Engineer: The target is calpastatin: MREEGNLDGLERFVQAQEGSYARALQEIKNGRKTSHWMWYIFPQLSGLGHSQTARYYAIRDRAEAAAYMAHPVLGSRLLEISSELLKLKSSDAREIMGWPDDLKLKSSMTLFGLVSREPVFRQVLEQYFGGEEDQYTVQAISRQADVFK

The starting minibinder is: SPMTKEEEKKFLLKILDLLVWEKHYLEDEIRRVRRNGGDSPAAQAIIRSLRAKIAIVVALMRMVKKRLKELSQ

This is the structural model for those sequences.
């Protein structure tokens, strides 16, 4: 079963996070992102970036987003770091993340809110973005067939 | 010393990403203003300003894309 799956796609996130997740988590707990980790800690759907790094870490589709959330390490980490954003007193994503990483956060929380029943992603959107979703992501995901809905 | 073609291409792709995210933000702002303010004169004034900013961003994107195309020749 695992030998048939395409685990190489998600492995890029596991490898990138091995040396950086603890630092990213601490920066969020401190209320200020100060180093570069956005693409693989808060992944976004493909089509939003043109750089080599943005394309490499882009989530391809709904199925990969769901697989990311089901991954025992990656899913748990995304839940954890997103929950830490809720504990901050700020409601200003730009203050915490800087531009344009604040917009990447909105996109990432929209994506995972659409594929997960966990409330934390929508709660981040409520606290930092007035409950608004990233419309590119909503539209792109809605165009994909979803046999589980 | 001057950038190589590959260095310039990488730099311009990063600039293009920033412009795409700004355009995306401005489009979302128009939707939010329209949702909250409808057809009010205040909402329409804000939307006109946002559209003017989008026009500038689009013009910059065209310049960057033109240069990227030249570098790929």
């Amino acid at each position: 079963m695992r030998e048939e799956g395409n685990l190489d796609g998600l492995e890029r996130f596991v490898q990138a996070q091995e040396g950086s997740y603890a630092r990213a988590l601490q920066e969020i707990k401190n209320g200020r992102k100060t180093s570069h980790w956005m693409w693989y800690i808060f992944p976004q759907l493909s089509g939003l970036g043109h750089s080599q790094t943005a394309r490499y870490y882009a989530i391809r589709d709904r199925a990969e987003a769901a697989a990311y959330m089901a991954h025992p390490v990656l899913g748990s980490r995304l839940l954890e770091i997103s929950s830490e954003l809720l504990k901050l007193k700020s409601s200003d994503a730009r203050e915490i993340m800087g531009w344009p990483d604040d917009l990447k956060l909105k996109s990432s929380m929209t994506l995972f809110g659409l594929v997960s029943r966990e409330p934390v992603f929508r709660q981040v959107l409520e606290q930092y973005f007035g409950g608004e979703e990233d419309q590119y992501t909503v539209q792109a995901i809605s165009r994909q067939a979803d046999v589980f809905k | 010393s001057p950038m190589t073609k590959e260095e310039e291409k990488k730099f311009l792709l990063k600039i293009l990403d920033l412009l795409v995210w700004e355009k995306h933000y401005l489009e979302d702002e128009i939707r939010r203003v329209r949702r909250n303010g409808g057809d009010s004169p205040a909402a329409q004034a804000i939307i006109r300003s946002l559209r003017a900013k989008i026009a500038i961003v689009v013009a910059l994107m065209r310049m960057v894309k033109k240069r990227l195309k030249e570098l790929s020749q």

Where do they meet?

Analyst: The binder's first helix runs past target Leu48 to Gln52, across a largely hydrophobic patch around Trp99, Pro100 and Leu103, and on to the charged Lys106, Glu132 and Asp134. All structures and binding effects here are a prediction model's presumably sensible guesses, not measurements.

Engineer: What does p.Asp17His/p.Trp21Asp do?

Analyst: Binder Asp17 hydrogen-bonds to target His50 and Ser51, while Trp21 lies against target Leu48, Pro100, Leu103, Lys104 and Ser107. The mutant ranks worse and cannot be placed reliably. A carboxylate probably suits that greasy patch poorly, though either swap could be responsible.

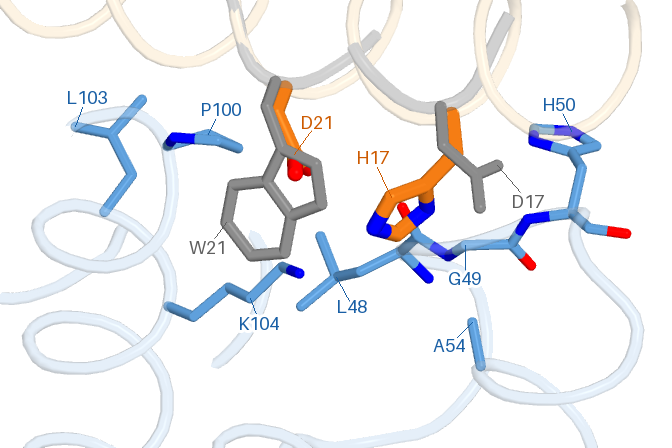
Swaps p.Asp17His/p.Trp21Asp are overlaid on the parent pose near target His50 and Pro100, with old side chains gray, new ones orange and target residues blue. Here and below, any dashes link polar atoms that lie close in one sampled model; the text counts only contacts that most of the models share.

Engineer: And p.Val20Tyr/p.Arg35Asn?

Analyst: Binder Val20 grazes target Leu48 and His50, and Arg35 forms a salt bridge with target Glu132. Predicted binding is about unchanged. The tyrosine hydrogen-bonds to the backbone of target Gly47 and Leu48, perhaps offsetting the loss of that bridge and of Asp17's bond to the target Ser51 side chain.

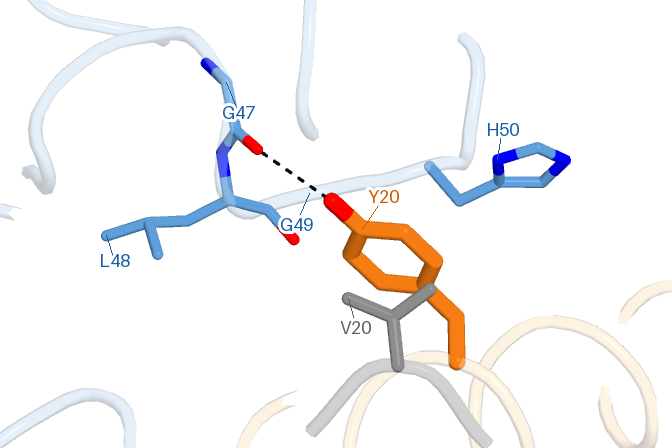
Swap p.Val20Tyr is shown beside target Gly47 to His50.

Engineer: What about p.Leu13Pro/p.Asp17Asn?

Analyst: Binder Leu13 rests on target His50, beside Asp17's hydrogen bonds. This pair is predicted to diminish binding, and the pose is uncertain. Proline may disturb the helix, while asparagine lacks the charge that probably strengthens those bonds.

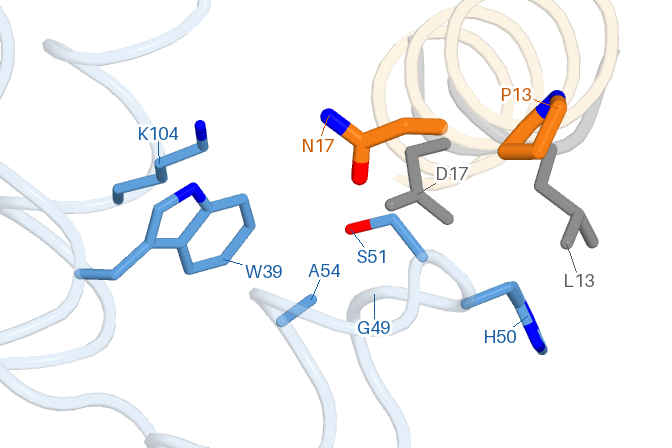
Swaps p.Leu13Pro/p.Asp17Asn appear with target Gly49, His50 and Ser51.

Engineer: How does p.Lys10Glu/p.Arg32Lys fare?

Analyst: Binder Lys10 has no stable partner, and Arg32 leans on target Glu132. The mutant ranks better and becomes the parent sequence. Glu10 meets target Gln52 and hydrogen-bonds to its backbone, while Lys32 only brushes Glu132. The added bond plausibly helps, but neither swap appears alone.

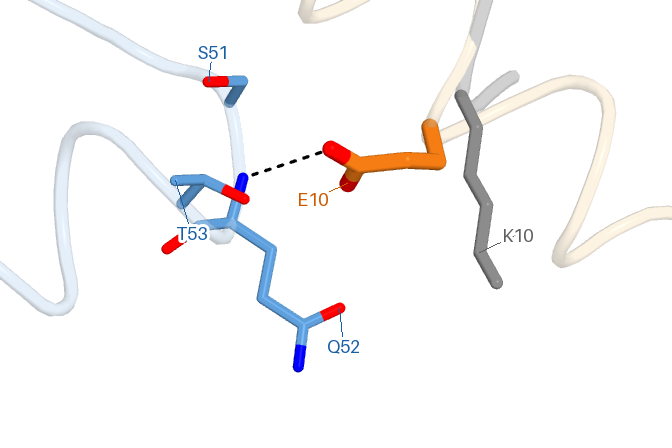
Swap p.Lys10Glu is drawn with target Ser51, Gln52 and Thr53.

Engineer: What happens with p.Asp17Gln/p.Trp21Arg/p.Tyr25Trp?

Analyst: Binder Asp17 holds the target's His50 loop, Trp21 covers the hydrophobic patch, and Tyr25 skims target Arg94 and Leu103. This ranks far worse than the parent sequence, with no dependable placement. Disturbing the loop bonds while putting a charge on the patch is a likely cause.

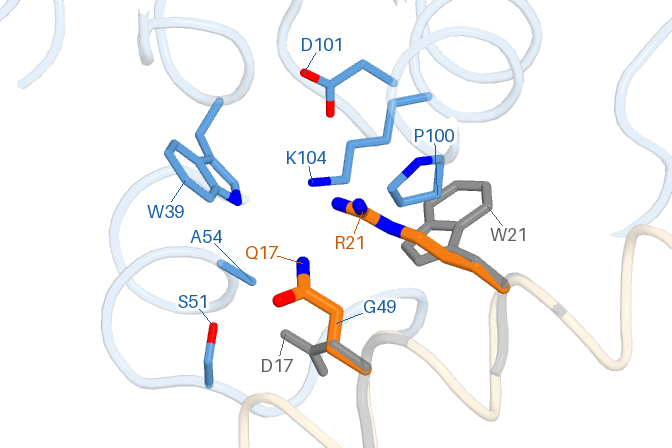
Swaps p.Asp17Gln/p.Trp21Arg are overlaid on the parent pose near target Ser51, Pro100 and Lys104.

Engineer: And p.Leu13Gly/p.Asp28Glu?

Analyst: Binder Leu13 contacts target His50 and Ser51, and Asp28 pairs with target Lys106. The swaps are predicted to diminish binding. The geometry is too uncertain for contacts to explain why.

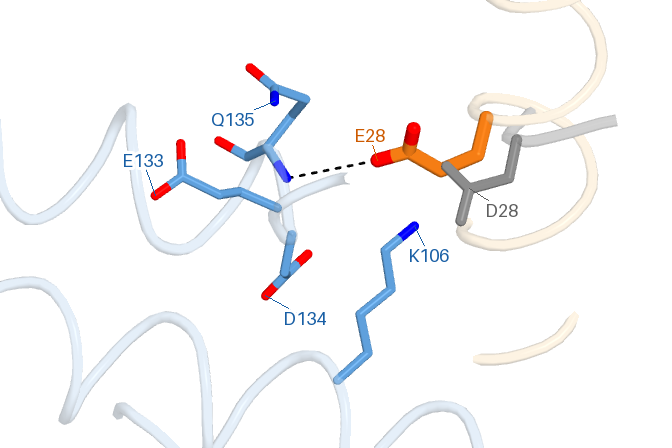
Swap p.Asp28Glu appears near target Lys106 and Asp134.

Engineer: What of p.Glu10Ser/p.Tyr25Asn?

Analyst: Binder Glu10 bonds to the target Gln52 backbone, and Tyr25 lightly meets target Arg94 and Leu103. The ranking holds roughly level. Ser10 loses its grip, but Asn25 hydrogen-bonds to Arg94 and sits against Leu103, so loss and gain may cancel.

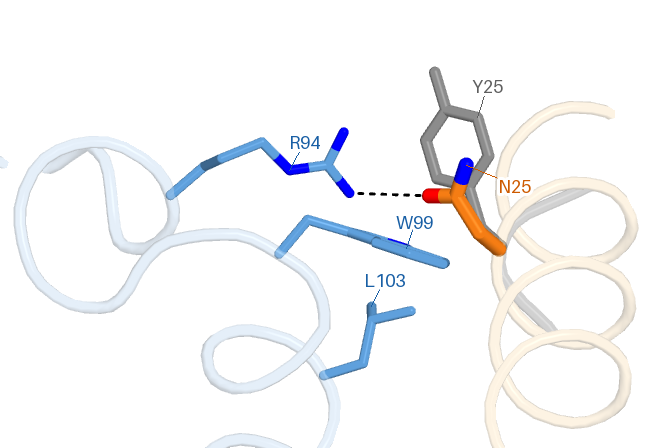
Swap p.Tyr25Asn is shown with target Arg94, Trp99 and Leu103.

Engineer: How about p.Glu10Gln/p.Leu16His?

Analyst: Binder Glu10 engages target Gln52, and Leu16 lies against target His50. This mutant ranks worse, without a trustworthy pose. Since serine seems tolerable at position 10, a more polar residue at 16 is the likelier culprit.

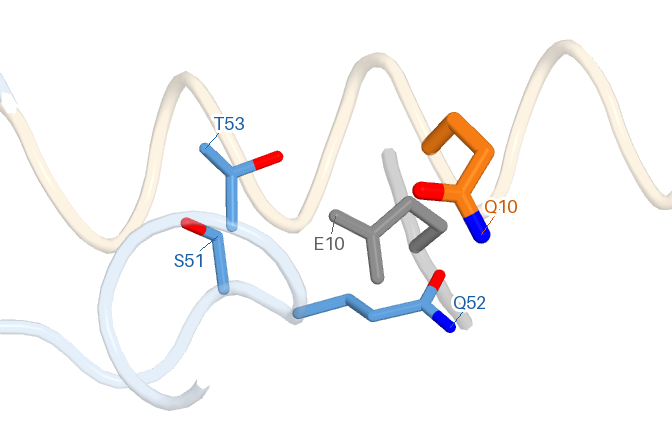
Swap p.Glu10Gln is drawn beside target Ser51 to Thr53.

Engineer: And p.Leu13Gly/p.Lys14Asp/p.Glu27Val?

Analyst: Binder Leu13 touches target His50 and Ser51, Lys14 just reaches Ser51, and Glu27 has no lasting contact. Predicted binding stays about the same. None of the new residues holds the target. The binder's links from Glu10 to Gln52 and Asp28 to Lys106 disappear, while its Lys32 gains a possibly compensating bridge to target Glu132. Leucine at 13 appears dispensable.

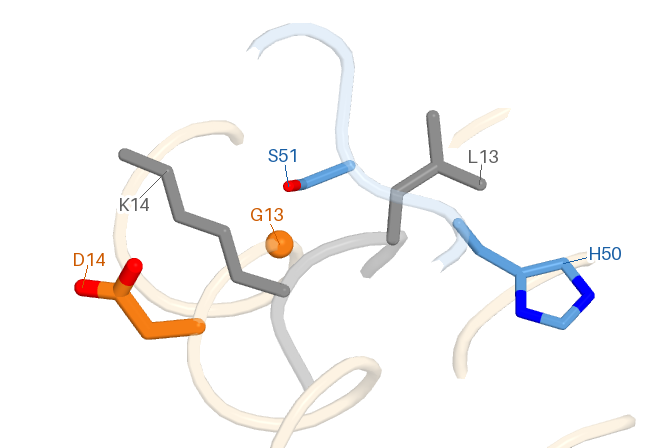
Swaps p.Leu13Gly/p.Lys14Asp appear with target His50 and Ser51.

Engineer: What does p.Leu13Ala/p.Asp28Ala do?

Analyst: The parent sequence still has Leu13 against target His50 and Ser51, and Asp28 bridged to target Lys106. The pair is predicted to boost binding and is carried forward. Ala13 keeps the His50 contact, and binder Glu10 now touches Ser51. Ala28 gives up the bridge, but binder Arg31 pairs with target Glu132, despite nearing the like-charged Lys106. Removing the aspartate may free that arginine.

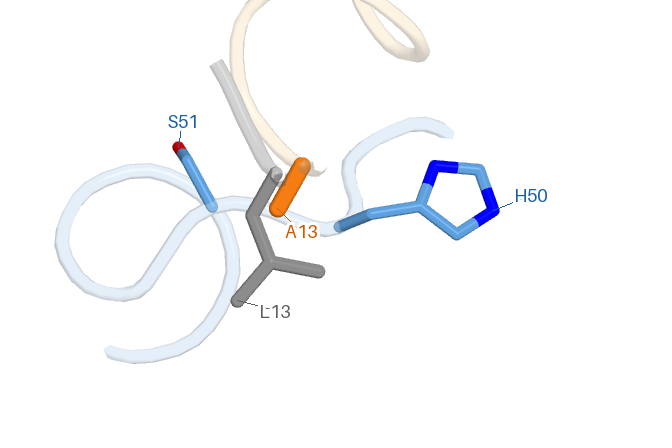
Swap p.Leu13Ala is shown beside target His50 and Ser51.

Engineer: What about p.Glu22Ala/p.His24Ile/p.Val33Thr?

Analyst: Binder Glu22 grazes target Trp99, His24 grazes target Leu48, and Val33 has no regular partner. The mutant ranks far better and becomes the parent sequence. Ala22 and Ile24 make only slight contact, and Thr33 none that lasts. Binder Trp21 gains target Trp99 but leaves Ser107, and binder Leu18 leaves Pro100. Less polar neighbours may suit the tryptophan, though the contacts hardly explain so large a gain.

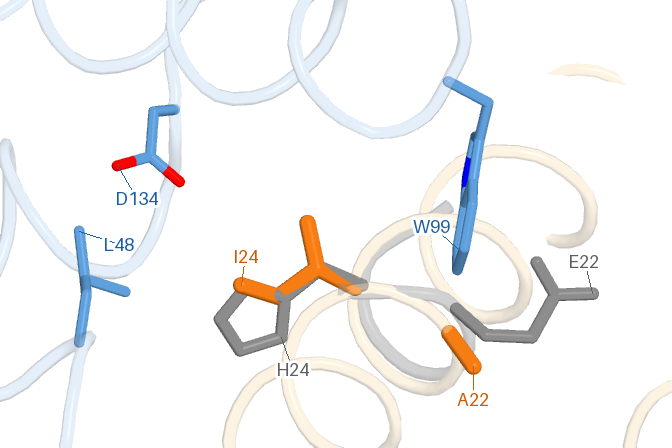
Swaps p.Glu22Ala/p.His24Ile are drawn with target Leu48, Trp99 and Asp134.

Engineer: And p.Arg31Ala/p.Arg35Met?

Analyst: Both binder arginines form salt bridges with target Glu132. Replacing them is predicted to diminish binding. Neither new residue keeps a contact, and binder Trp21 trades target Trp99 for Ser107. Charge pairing probably helps secure this end of the helix.

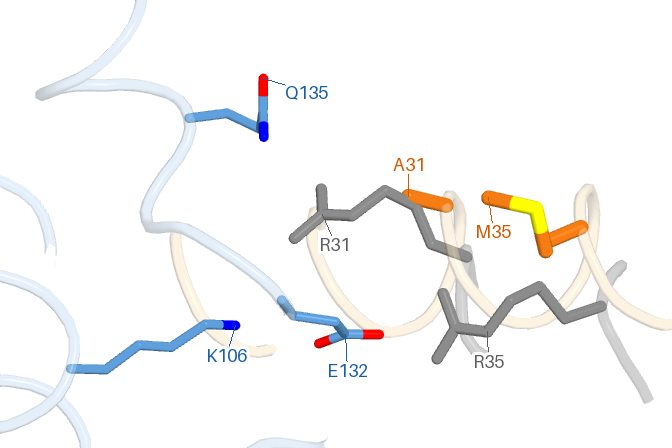
Swaps p.Arg31Ala/p.Arg35Met appear near target Lys106, Glu132 and Gln135.

Engineer: How does p.Val20Leu/p.Trp21Leu/p.Arg31His fare?

Analyst: Binder Val20 brushes target Leu48 and His50, Trp21 spans the hydrophobic patch, and Arg31 pairs with target Glu132. It ranks far worse, and its placement is unresolved. Leucine may be too small to replace the tryptophan's rings, although the other swaps could contribute.

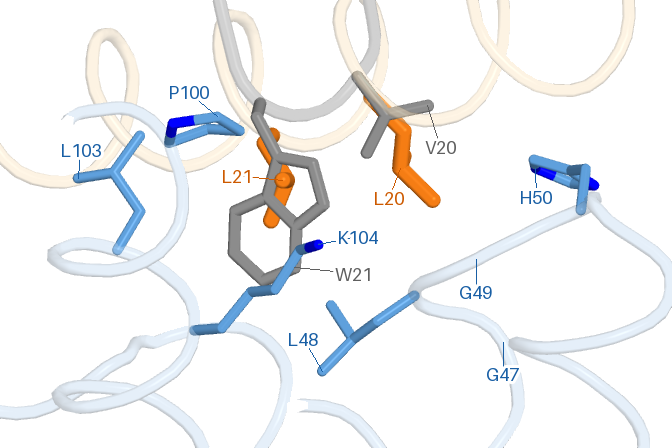
Swaps p.Val20Leu/p.Trp21Leu are shown with target Leu48, His50, Pro100 and Leu103.

Engineer: What of p.Glu10Thr/p.Leu16Gln?

Analyst: Binder Glu10 contacts target Ser51 and Gln52, and Leu16 rests on target His50. The result ranks worse. Thr10 disengages, and although Gln16 still meets His50, binder Asp17 loses its bond to that side chain. New packing by binder Asp17 and Val20 apparently fails to make up for the lost hydrogen bonds.

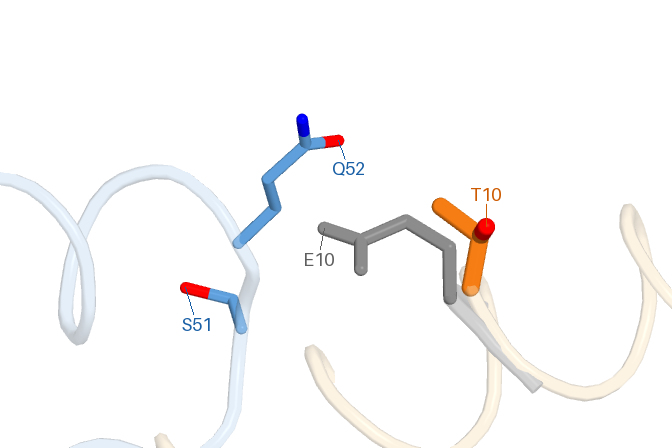
Swap p.Glu10Thr is drawn beside target Ser51 and Gln52.

Engineer: And p.Asp17Ser/p.Tyr25Phe/p.Arg31Asn?

Analyst: Binder Asp17 bonds to target His50 and Ser51, Tyr25 skims target Arg94, Trp99 and Leu103, and Arg31 bridges to target Glu132. These swaps are predicted to diminish binding sharply. No reliable pose emerges, but serine probably cannot reproduce the aspartate's network, and asparagine cannot form a salt bridge.

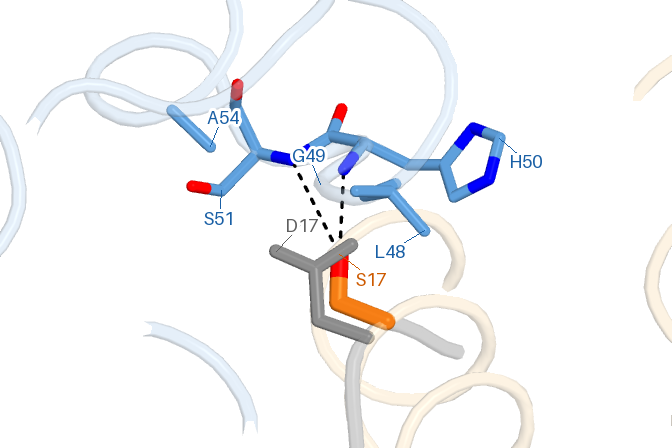
Swap p.Asp17Ser appears with target Leu48 to Ser51.

Engineer: What happens with p.Lys14Asp/p.Ile24Arg?

Analyst: Binder Lys14 just reaches target Ser51, and Ile24 lightly meets target Leu48 and Asp134. The mutant ranks far worse, with no clear placement. Asp14 is tolerated in an earlier mutant, so suspicion falls on a long, charged arginine beside the hydrophobic patch.

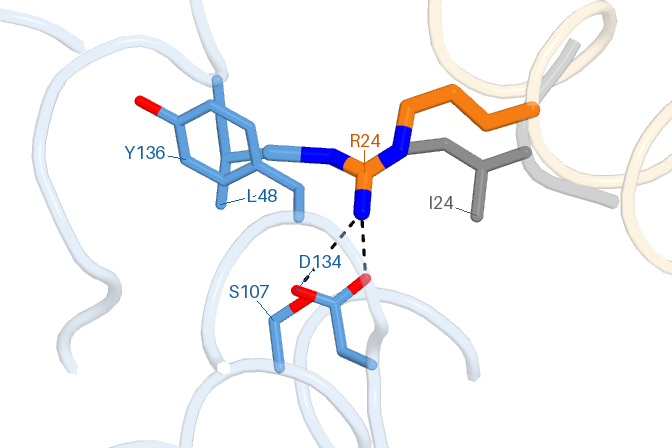
Swap p.Ile24Arg is shown near target Leu48, Ser107, Asp134 and Tyr136.

Engineer: Which design ranks best overall?

Analyst: The one carrying p.Lys10Glu/p.Leu13Ala/p.Glu22Ala/p.His24Ile/p.Asp28Ala/p.Arg32Lys/p.Val33Thr. It ranks far better than the start, and its interface is confidently predicted. Its sequence is: SPMTKEEEKEFLAKILDLLVWAKIYLEAEIRKTRRNGGDSPAAQAIIRSLRAKIAIVVALMRMVKKRLKELSQ

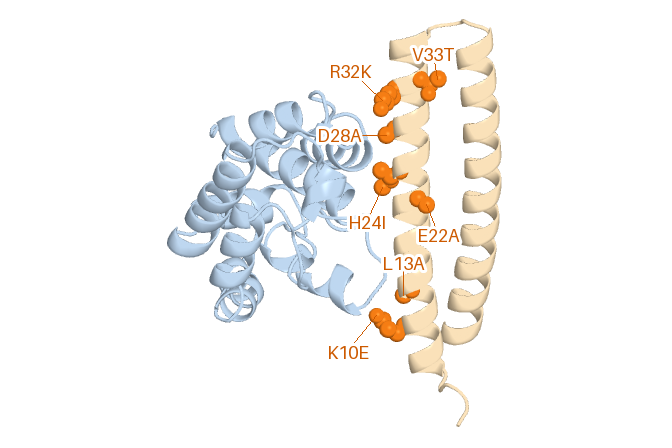
The whole complex shows the target in pale blue and the binder in pale orange, with side chains that differ from the start as orange spheres.

Engineer: So what does this target want from a binder?

Analyst: The predictions favor a helix with Asp17 hydrogen-bonding to target His50 and Ser51, and the broad aromatic Trp21 covering target Leu48, Trp99, Pro100, Leu103 and Lys104. Around these, binder Ala13 and Leu16 offer His50 nonpolar surfaces, Leu18 meets Trp99, and Glu10 reaches the Gln52 backbone, though that bond seems replaceable. They also favor nonpolar residues at binder positions 22, 24 and 28, and arginines at 31 and 35 facing target Glu132.

They argue against replacing binder Asp17 or Trp21, making position 16 polar, putting proline at 13 or arginine at 24, and removing both arginines at 31 and 35. Because every mutant combines swaps, each single-position preference remains an inference.